User: The target is thioredoxin from Candidatus Hepatoplasma crinochetorum.

Target sequence: MVNEFDENKLKKIIGEKKIIIIDFFATWCGPCQMFGPVFEKFSTEYEKKEIIFAKVDVDKYTDFSADQGVTSIPTIVAYKDGKEFLRFTGFRSLENLKKDFKTLL

Starting binder: GKNLSKEEERKIFKARLKKLEPINLKLIKKQIDKNIKSEELRKELYEKFKPELKPLFDEAEKKNMSDQEISTKAYQARIKMRRYIKKQAAKE

Here is the predicted structure of the unmutated complex.
């Protein structure tokens, strides 16, 4: 399940030992709208409690998104133990998304 | 995609672009109002940025840019505008 947390909660979760994977999106962004359902399905296939899936509206959390270096949308950023370990931009099919994370999860 | 498919795709793309421009203009206006106290400066910044957004979407239409490219360019333009707004707010 993909969660929508506020900025303070996101900063706290990123600092934890769990994996968090964040979809940075905007509501007006066509590729973001197409990717949202794919990311939701991906999250349901990883029903492990050690992985948190989140989405961030870059127009609601502009400072947070900038602090994470997001300059294109959609952008996926994955963190483990407070450190980013994967980043990509643009739409990904479920198959390609699974490939991107194949050995990392 | 034959000729009819291309024309249909261009029509859909143009309609999407017409919706994106006012949405992005509203978003930058929100950033101005959030960060700037002076009504005079708010108006000045809005009048500065409003004509900057139209050429971006006109170019996207002219070059038949992908949805990904226009989404990225629109977001990057607003990042630049937001930085400018914050600089003006710091002088206020």
């Amino acid at each position: 399940m993909v969660n929508e947390f506020d900025e303070n909660k996101l900063k706290k979760i990123i600092g934890e030992k769990k994996i968090i994977i964040i979809d940075f999106f905007a509501t007006w962004c066509g590729p973001c709208q197409m990717f949202g359902p794919v990311f939701e399905k991906f999250s349901t296939e990883y029903e492990k409690k050690e992985i948190i899936f989140a989405k961030v509206d870059v127009d609601k959390y502009t400072d947070f998104s900038a602090d994470q270096g997001v300059t294109s949308i959609p952008t996926i950023v994955a963190y483990k133990d407070g450190k980013e370990f994967l980043r990509f931009t643009g739409f990904r099919s479920l198959e390609n998304l699974k490939k991107d994370f194949k050995t990392l999860l | 995609g034959k000729n009819l498919s291309k024309e249909e795709e261009r029509k859909i793309f143009k309609a999407r672009l017409k919706k994106l421009e006012p949405i992005n203009l509203k978003l930058i206006k929100k950033q101005i109002d959030k960060n700037i106290k002076s009504e005079e400066l708010r108006k000045e910044l809005y009048e500065k940025f409003k004509p900057e957004l139209k050429p971006l979407f006109d170019e996207a239409e002219k070059k038949n840019m992908s949805d990904q490219e226009i989404s990225t360019k629109a977001y990057q333009a607003r990042i630049k505008m937001r930085r400018y707004i914050k600089k003006q707010a710091a002088k206020e």

All structures and outcomes here come from computation, not from experiment.

The first design puts tryptophan in place of the binder's Ile23, methionine in place of Tyr75 and valine in place of Arg82. How does it fare?

Advisor: Ile23 rests against the target's Trp28. Tyr75 lies across target Trp28, Val58 and Val70 through Ile73, while Arg82 hydrogen-bonds to target Thr62 and forms a salt bridge with Asp63. The design scores far below the start and has no reliable predicted binding position. Losing the broad tyrosine ring is a plausible cause, but the edits are not separated here.

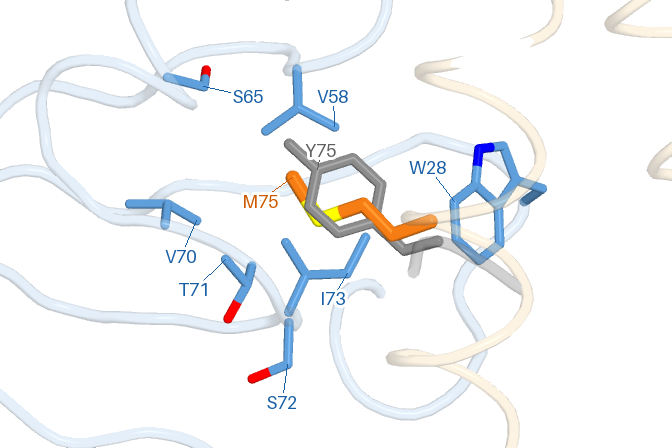
Methionine in place of Tyr75, with the old side chain gray, the new one orange and target residues blue, including Trp28, Val58 and Ile73. Throughout, dashed lines are the polar contacts of just the one model drawn; only those that persist from model to model count as bonds in the text.

User: What about asparagine in place of Asp67, phenylalanine in place of Gln68 and tryptophan in place of Ser71?

Advisor: In the binder's third helix, Asp67 and Gln68 touch target Pro31, Gln68 hydrogen-bonds to the target's Ile73 backbone, and Ser71 meets its Cys29. The modelled interface deteriorates sharply. Both new rings reach target Trp28, which Asn67 grazes, and Phe68 also meets Cys29 and Pro31. The binder shifts, gaining polar contacts elsewhere but losing those of its Leu20, Ile23 and Leu27. The added bulk may pry that part of the first helix away.

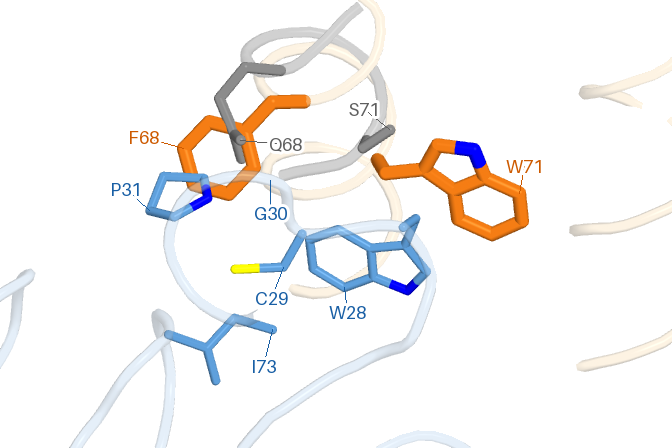
Phenylalanine in place of Gln68 and tryptophan in place of Ser71 near target Trp28, Cys29 and Pro31, with the old binder overlaid on the new pose.

User: And valine in place of Arg16, arginine in place of Gln76 and phenylalanine in place of Ile79?

Advisor: Arg16 brushes target Gly30, Gln76 hydrogen-bonds to the backbone of target Thr71, and Ile79 leans on that same threonine. This design is much less likely to bind, by the model, which cannot place it with confidence. Larger side chains may crowd Thr71, though no single edit can be blamed.

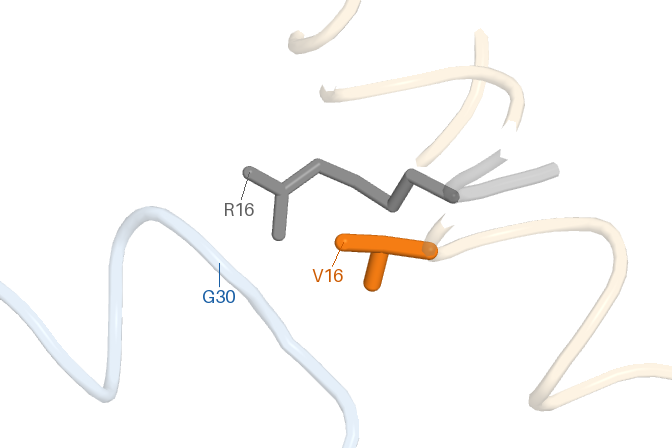
Valine in place of Arg16 near target Gly30, with the variant overlaid on the earlier pose.

User: What does methionine in place of Ile79 do alone?

Advisor: Ile79, on the third helix, contacts target Thr71. The design scores about level with the start, which is kept. Methionine only skims target Ala66, Val70 and Thr71, suggesting that a snug fit here is dispensable.

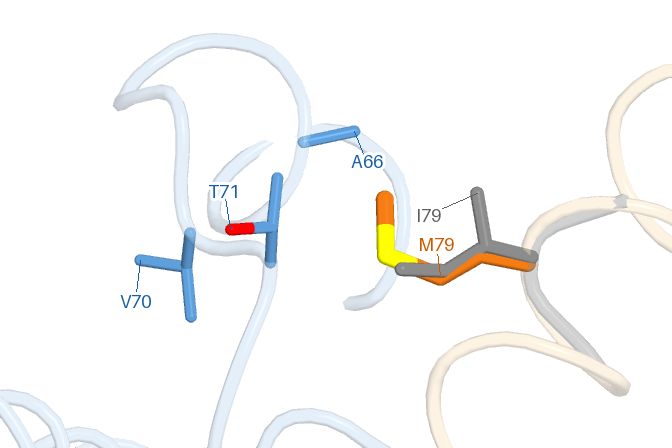
Methionine in place of Ile79 beside target Ala66, Val70 and Thr71.

User: How about isoleucine in place of Gln68?

Advisor: The glutamine sits against target Pro31 and bonds to the Ile73 backbone. The edit is expected to reduce affinity greatly. Isoleucine keeps the proline contact, but its side chain cannot hydrogen-bond, and binder Thr72 also loses its bond to target Ser72. This target loop appears to need polar partners.

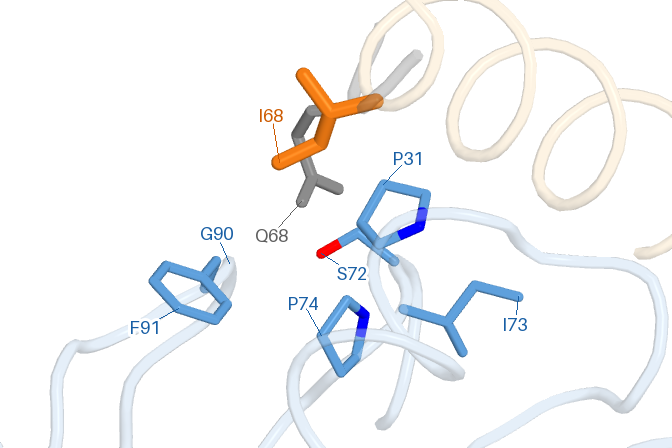
Isoleucine in place of Gln68 near target Pro31, Ser72 and Ile73.

User: And threonine in place of Gln76?

Advisor: Gln76 hydrogen-bonds to the target's Thr71 backbone. The design scores below the start. Threonine preserves that bond, but binder Tyr75 loses its packing with target Trp28, as does binder Arg82 with target Thr62. The shorter, branched side chain may change how the third helix sits.

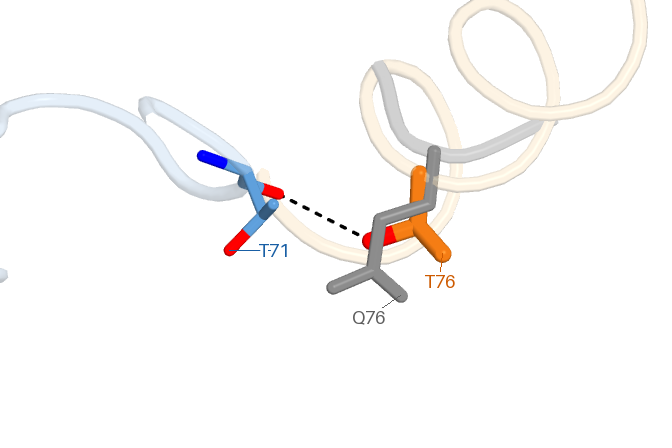
Threonine in place of Gln76 beside target Thr71.

User: What follows from phenylalanine in place of Gln31, leucine in place of Asp67 and tryptophan in place of Arg78?

Advisor: Gln31 lightly contacts target Thr62, Asp67 touches target Pro31, and Arg78 forms a salt bridge with target Asp59. This is expected to be a far weaker binder, and no dependable complex emerges. Tryptophan cannot supply the charge that pairs with Asp59, which may matter, although the other edits could contribute.

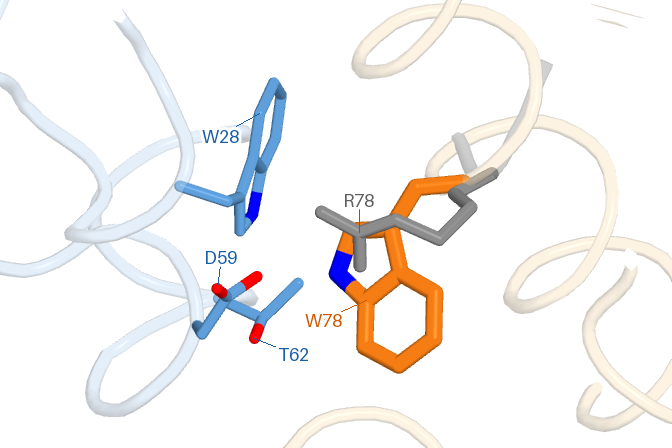
Tryptophan in place of Arg78 near target Trp28, Asp59 and Thr62.

User: What about just glutamine in place of Tyr75?

Advisor: The tyrosine spans the target's Trp28, Val58 and the loop from Val70 to Ile73. The design falls far below the start, leaving the binder's placement uncertain. This edit isolates Tyr75, and suggests that a smaller, polar amide cannot cover this largely hydrophobic patch as the ring does.

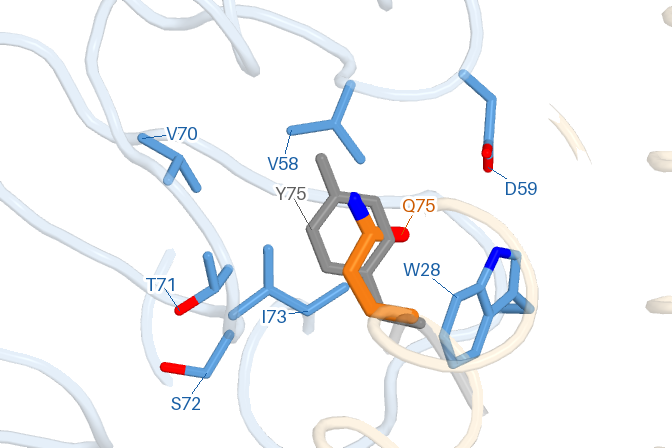
Glutamine in place of Tyr75 among target Trp28, Val58 and Val70 through Ile73.

User: And phenylalanine in place of Arg16, isoleucine in place of Leu25 and glutamine in place of Ile79?

Advisor: Arg16 grazes target Gly30, Leu25 has no lasting target contact, and Ile79 meets target Thr71. The modelled interface deteriorates. Phe16 brushes target Trp28, Ile25 stays clear, and Gln79 skims target Thr62, Ala66 and Val70. Binder Tyr75 gains a bond to the target's Val70 backbone but loses packing with Trp28 and Ser72, possibly a poor trade.

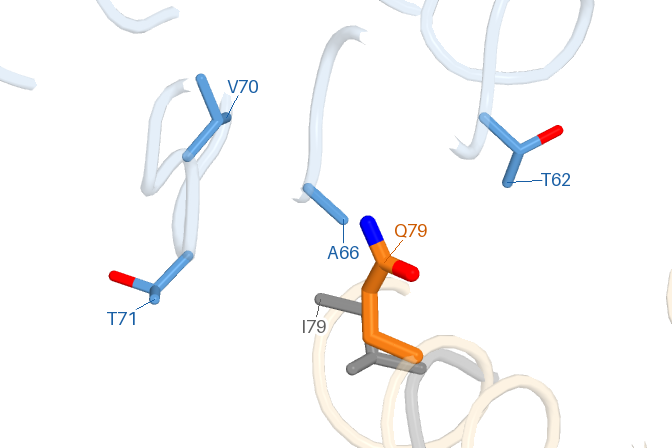
Glutamine in place of Ile79 near target Thr62, Ala66, Val70 and Thr71.

User: How does arginine in place of Leu27 fare?

Advisor: Leu27, on the first helix, lies against target Asp59. The design is much less likely to bind, by the model. Arginine keeps the contact and adds a salt bridge to Asp59, so the contacts do not explain the result. One possibility is that it brings positive charge too near binder Arg78, which already pairs with that aspartate.

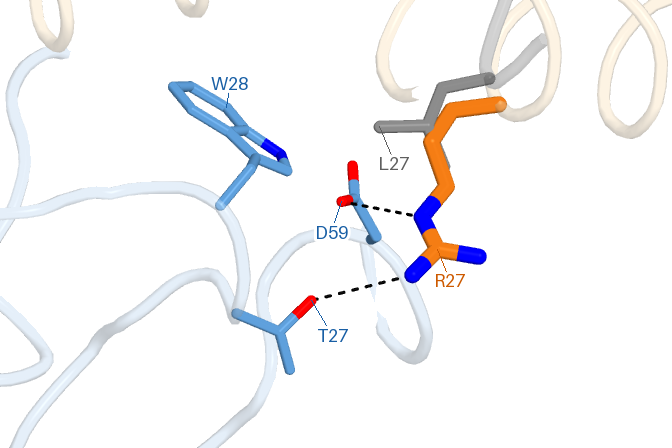
Arginine in place of binder Leu27 beside target Thr27, Trp28 and Asp59.

User: What about tyrosine in place of Arg82?

Advisor: Arg82 lies against target Thr62 and Asp63, hydrogen-bonding to the former and pairing with the charge of the latter. The modelled interface improves, and the edit is carried forward. Tyrosine touches both residues and hydrogen-bonds to Asp63. Binder Asn24 now meets target Trp28, while binder Gln31 and Gln68 gain bonds to target Thr62 and Ser72, respectively. The ring may seat the binder better, outweighing the lost salt bridge.

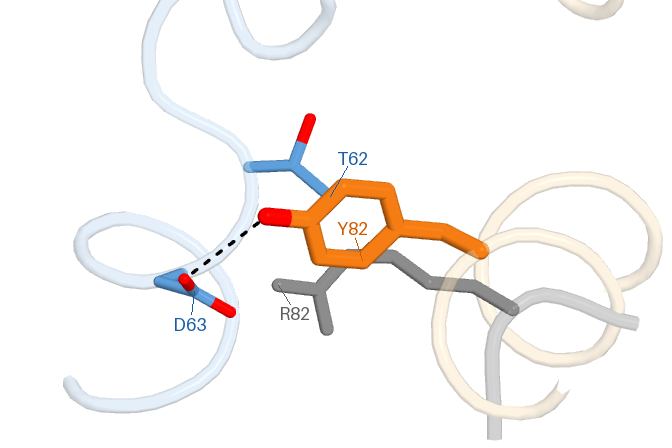
Tyrosine in place of Arg82 beside target Thr62 and Asp63.

User: And proline in place of Lys6, phenylalanine in place of Asn35 and alanine in place of Pro55?

Advisor: None of these residues, in the binder's first and second helices, contacts the target consistently. The design scores above the best design so far, and all three edits are kept alongside Tyr82. The new residues also stay off the target, so contacts offer no explanation. Proline often suits the start of a helix and alanine its interior, so the fold may benefit, but no edit can be credited alone.

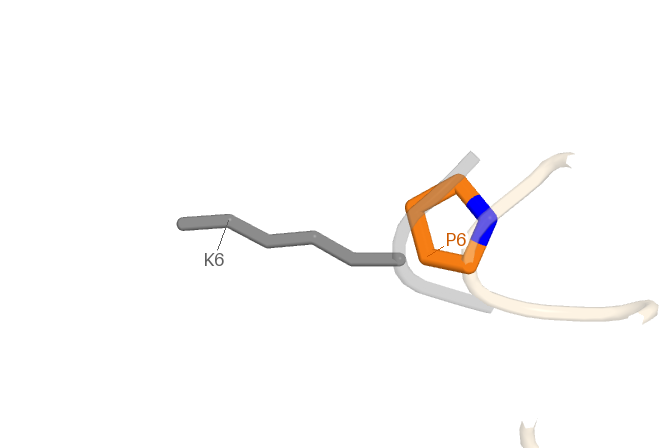
Proline in place of Lys6, with no target residue near enough to be drawn.

User: What does asparagine in place of Thr72 do?

Advisor: Binder Thr72 touches and hydrogen-bonds to target Ser72. Predicted affinity is essentially unchanged from the best design so far, and threonine stays. Asparagine still touches Ser72 but bonds to the target's Ile73 backbone instead, while binder Gln31 gains a bond to the backbone of target Asp59. One polar link to the loop seems to substitute for another.

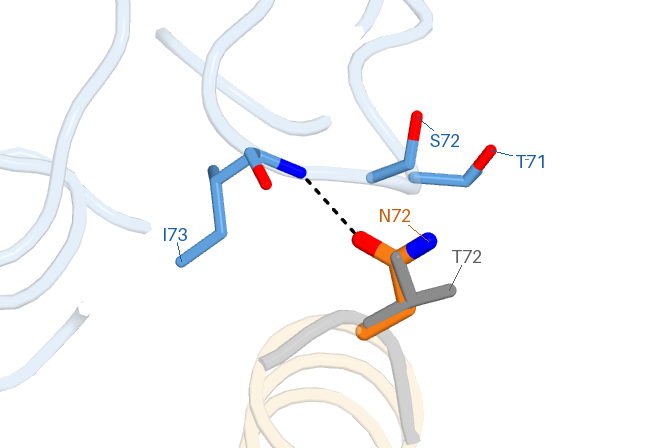
Asparagine in place of Thr72 beside target Thr71, Ser72 and Ile73.

User: Suppose asparagine in place of Thr72 comes with methionine in place of Asn24 and glutamate in place of Gln88?

Advisor: Thr72 bonds to target Ser72, Asn24 rests on target Trp28, and Gln88 has no stable target contact. The result is expected to be a weaker binder. Asn72 again bonds to the target's Ile73 backbone, Met24 keeps the tryptophan contact, and Glu88 stays clear. Since Asn72 alone is neutral, the cost probably comes from the other edits or the combination.

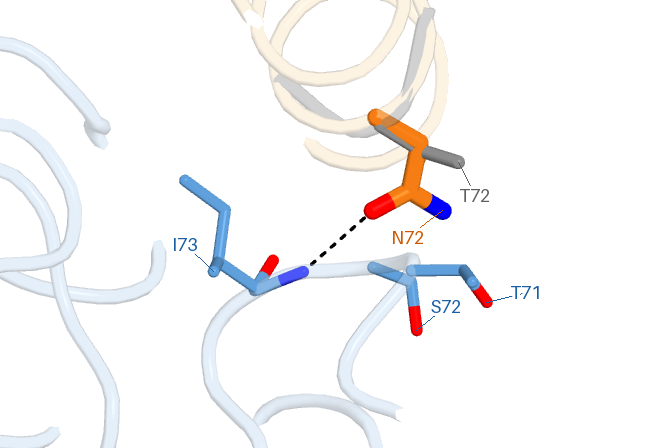
Asparagine in place of Thr72 in this combination, near target Thr71, Ser72 and Ile73.

User: How about methionine in place of Leu20, threonine in place of Asn24 and methionine in place of Gln68?

Advisor: Leu20 and Asn24 contact target Trp28, while Gln68 touches target Pro31 and bonds to the Ile73 backbone. The design scores below the best design so far. Met20 and Thr24 still meet Trp28, and Met68 spreads over target Pro31, Ile73, Pro74 and Gly90. Despite gains elsewhere, the bond to Ile73 disappears, along with binder Thr72's bond to target Ser72. This echoes isoleucine at 68 and hints that extra packing cannot replace those bonds, though the other edits may share the blame.

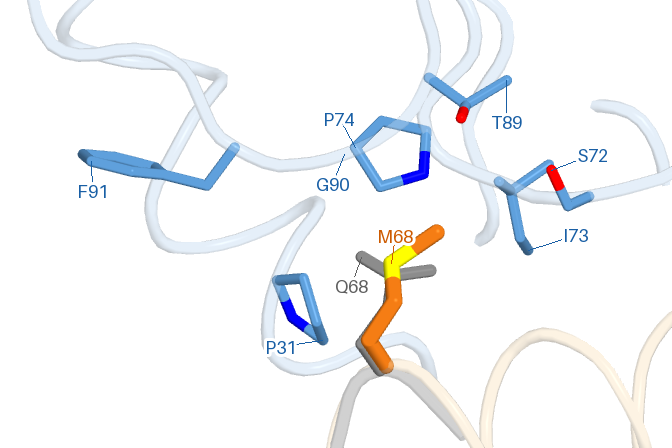
Methionine in place of Gln68 among target Pro31, Ile73, Pro74 and Gly90.

User: And glutamate in place of Asp67, isoleucine in place of Thr72 and phenylalanine in place of Tyr82?

Advisor: Asp67 touches target Pro31, while Thr72 and Tyr82 hydrogen-bond to target Ser72 and Asp63, respectively. Together the edits are expected to reduce affinity. Each new side chain keeps its predecessor's packing, but those hydrogen bonds vanish. The missing hydroxyl groups are a likely cause, with their separate shares unknown.

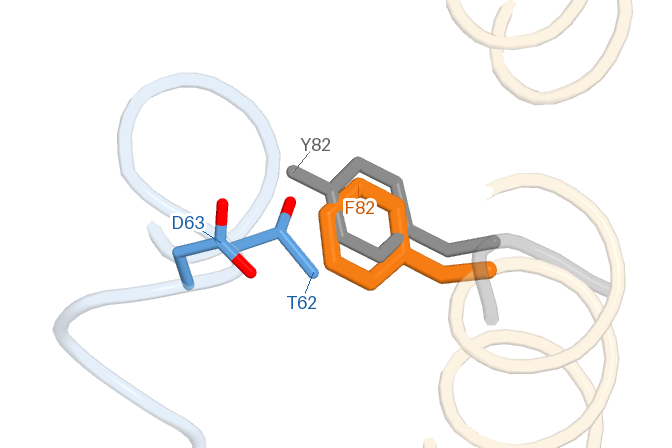
Phenylalanine in place of Tyr82 beside target Thr62 and Asp63.

User: What about methionine in place of Asn24 by itself?

Advisor: Asn24 sits against target Trp28. The modelled interface deteriorates. Methionine holds that contact, but binder Gln31 loses its bond to target Thr62. The longer side chain may nudge the first helix, and this edit could account for the decline in the earlier combination containing it.

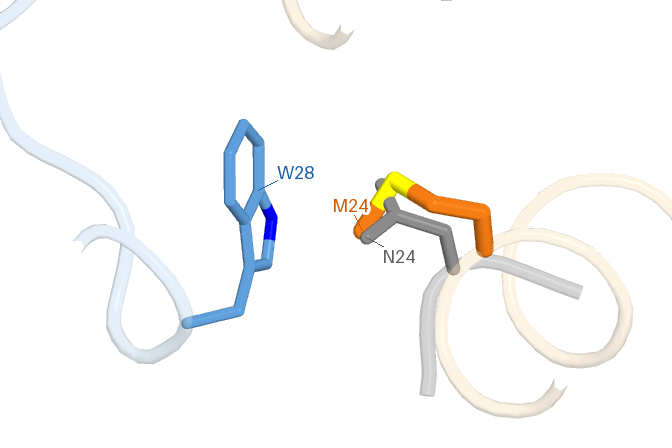
Methionine in place of Asn24 beside target Trp28.

User: And glutamine in place of Glu9?

Advisor: Glu9, early in the first helix, makes no persistent target contact. The design scores about the same as the best design so far, and the edit is not kept. Glutamine also stays off the target, so the charge here seems unimportant.

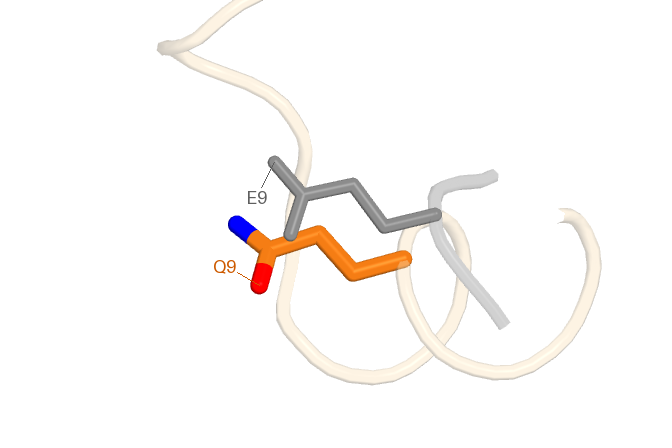
Glutamine in place of Glu9, with no target residue close enough to be shown.

User: What happens with glutamate in place of Lys86?

Advisor: Lys86, on the third helix, forms a salt bridge with target Asp63. The design is expected to be a much weaker binder. Glutamate sets a negative charge beside that aspartate, and binder Asn24 loses its contact with target Trp28. Hydrogen bonds from binder Gln31 to target Thr62 and from binder Tyr75 to the target's Val70 backbone also go. Repulsion probably unsettles the wider interface.

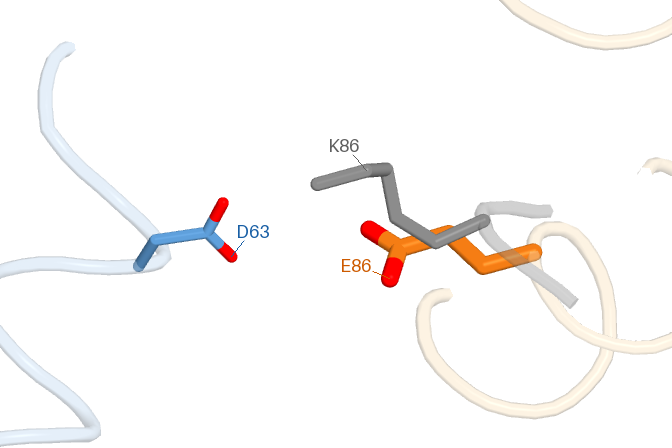
Glutamate in place of Lys86 beside target Asp63.

User: Which design is best overall?

Advisor: It is the one with proline in place of Lys6, phenylalanine in place of Asn35, alanine in place of Pro55 and tyrosine in place of Arg82. It scores above the start, and its interface is predicted with confidence.

Final binder: GKNLSPEEERKIFKARLKKLEPINLKLIKKQIDKFIKSEELRKELYEKFKPELKALFDEAEKKNMSDQEISTKAYQARIKMYRYIKKQAAKE

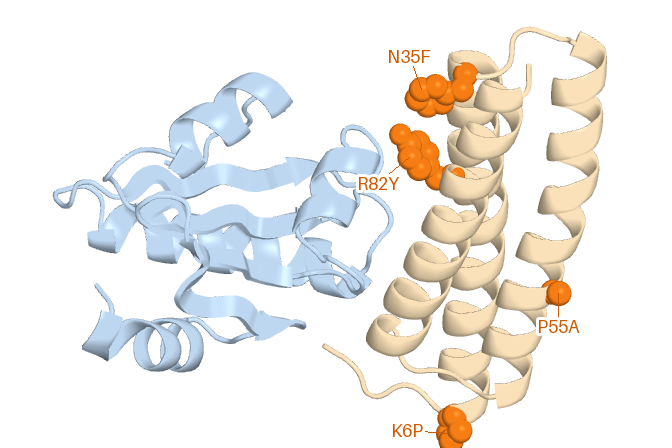
The whole final complex, with the target pale blue, the binder pale orange and side chains that differ from the start as orange spheres.

User: What does this target want from a binder?

Advisor: The predictions favor an interface carried mainly by the binder's third helix. Tyrosine at 75 covers target Val58 and the loop from Val70 to Ile73. Polar side chains hydrogen-bond to that loop: glutamine at binder positions 68 and 76, and threonine or asparagine at 72. The target's Asp59 and Asp63 pair with binder Arg78 and Lys86, while tyrosine at 82 offers Asp63 both a ring and a hydroxyl. From the first helix, Leu20, Ile23 and Asn24 gather around target Trp28, Leu27 rests on target Asp59, and Gln31 bonds to target Thr62. Edits away from the interface can help too.

The predictions disfavor removing the ring at binder position 75, hydrophobic side chains at 68, threonine at 76, methionine at 24, arginine at 27 and negative charge at 86. Bulky aromatics at 71, 78 and 79 appear only in combinations, all of which score poorly. On the whole, the model favors preserving the existing hydrogen bonds and fit over simply adding contacts.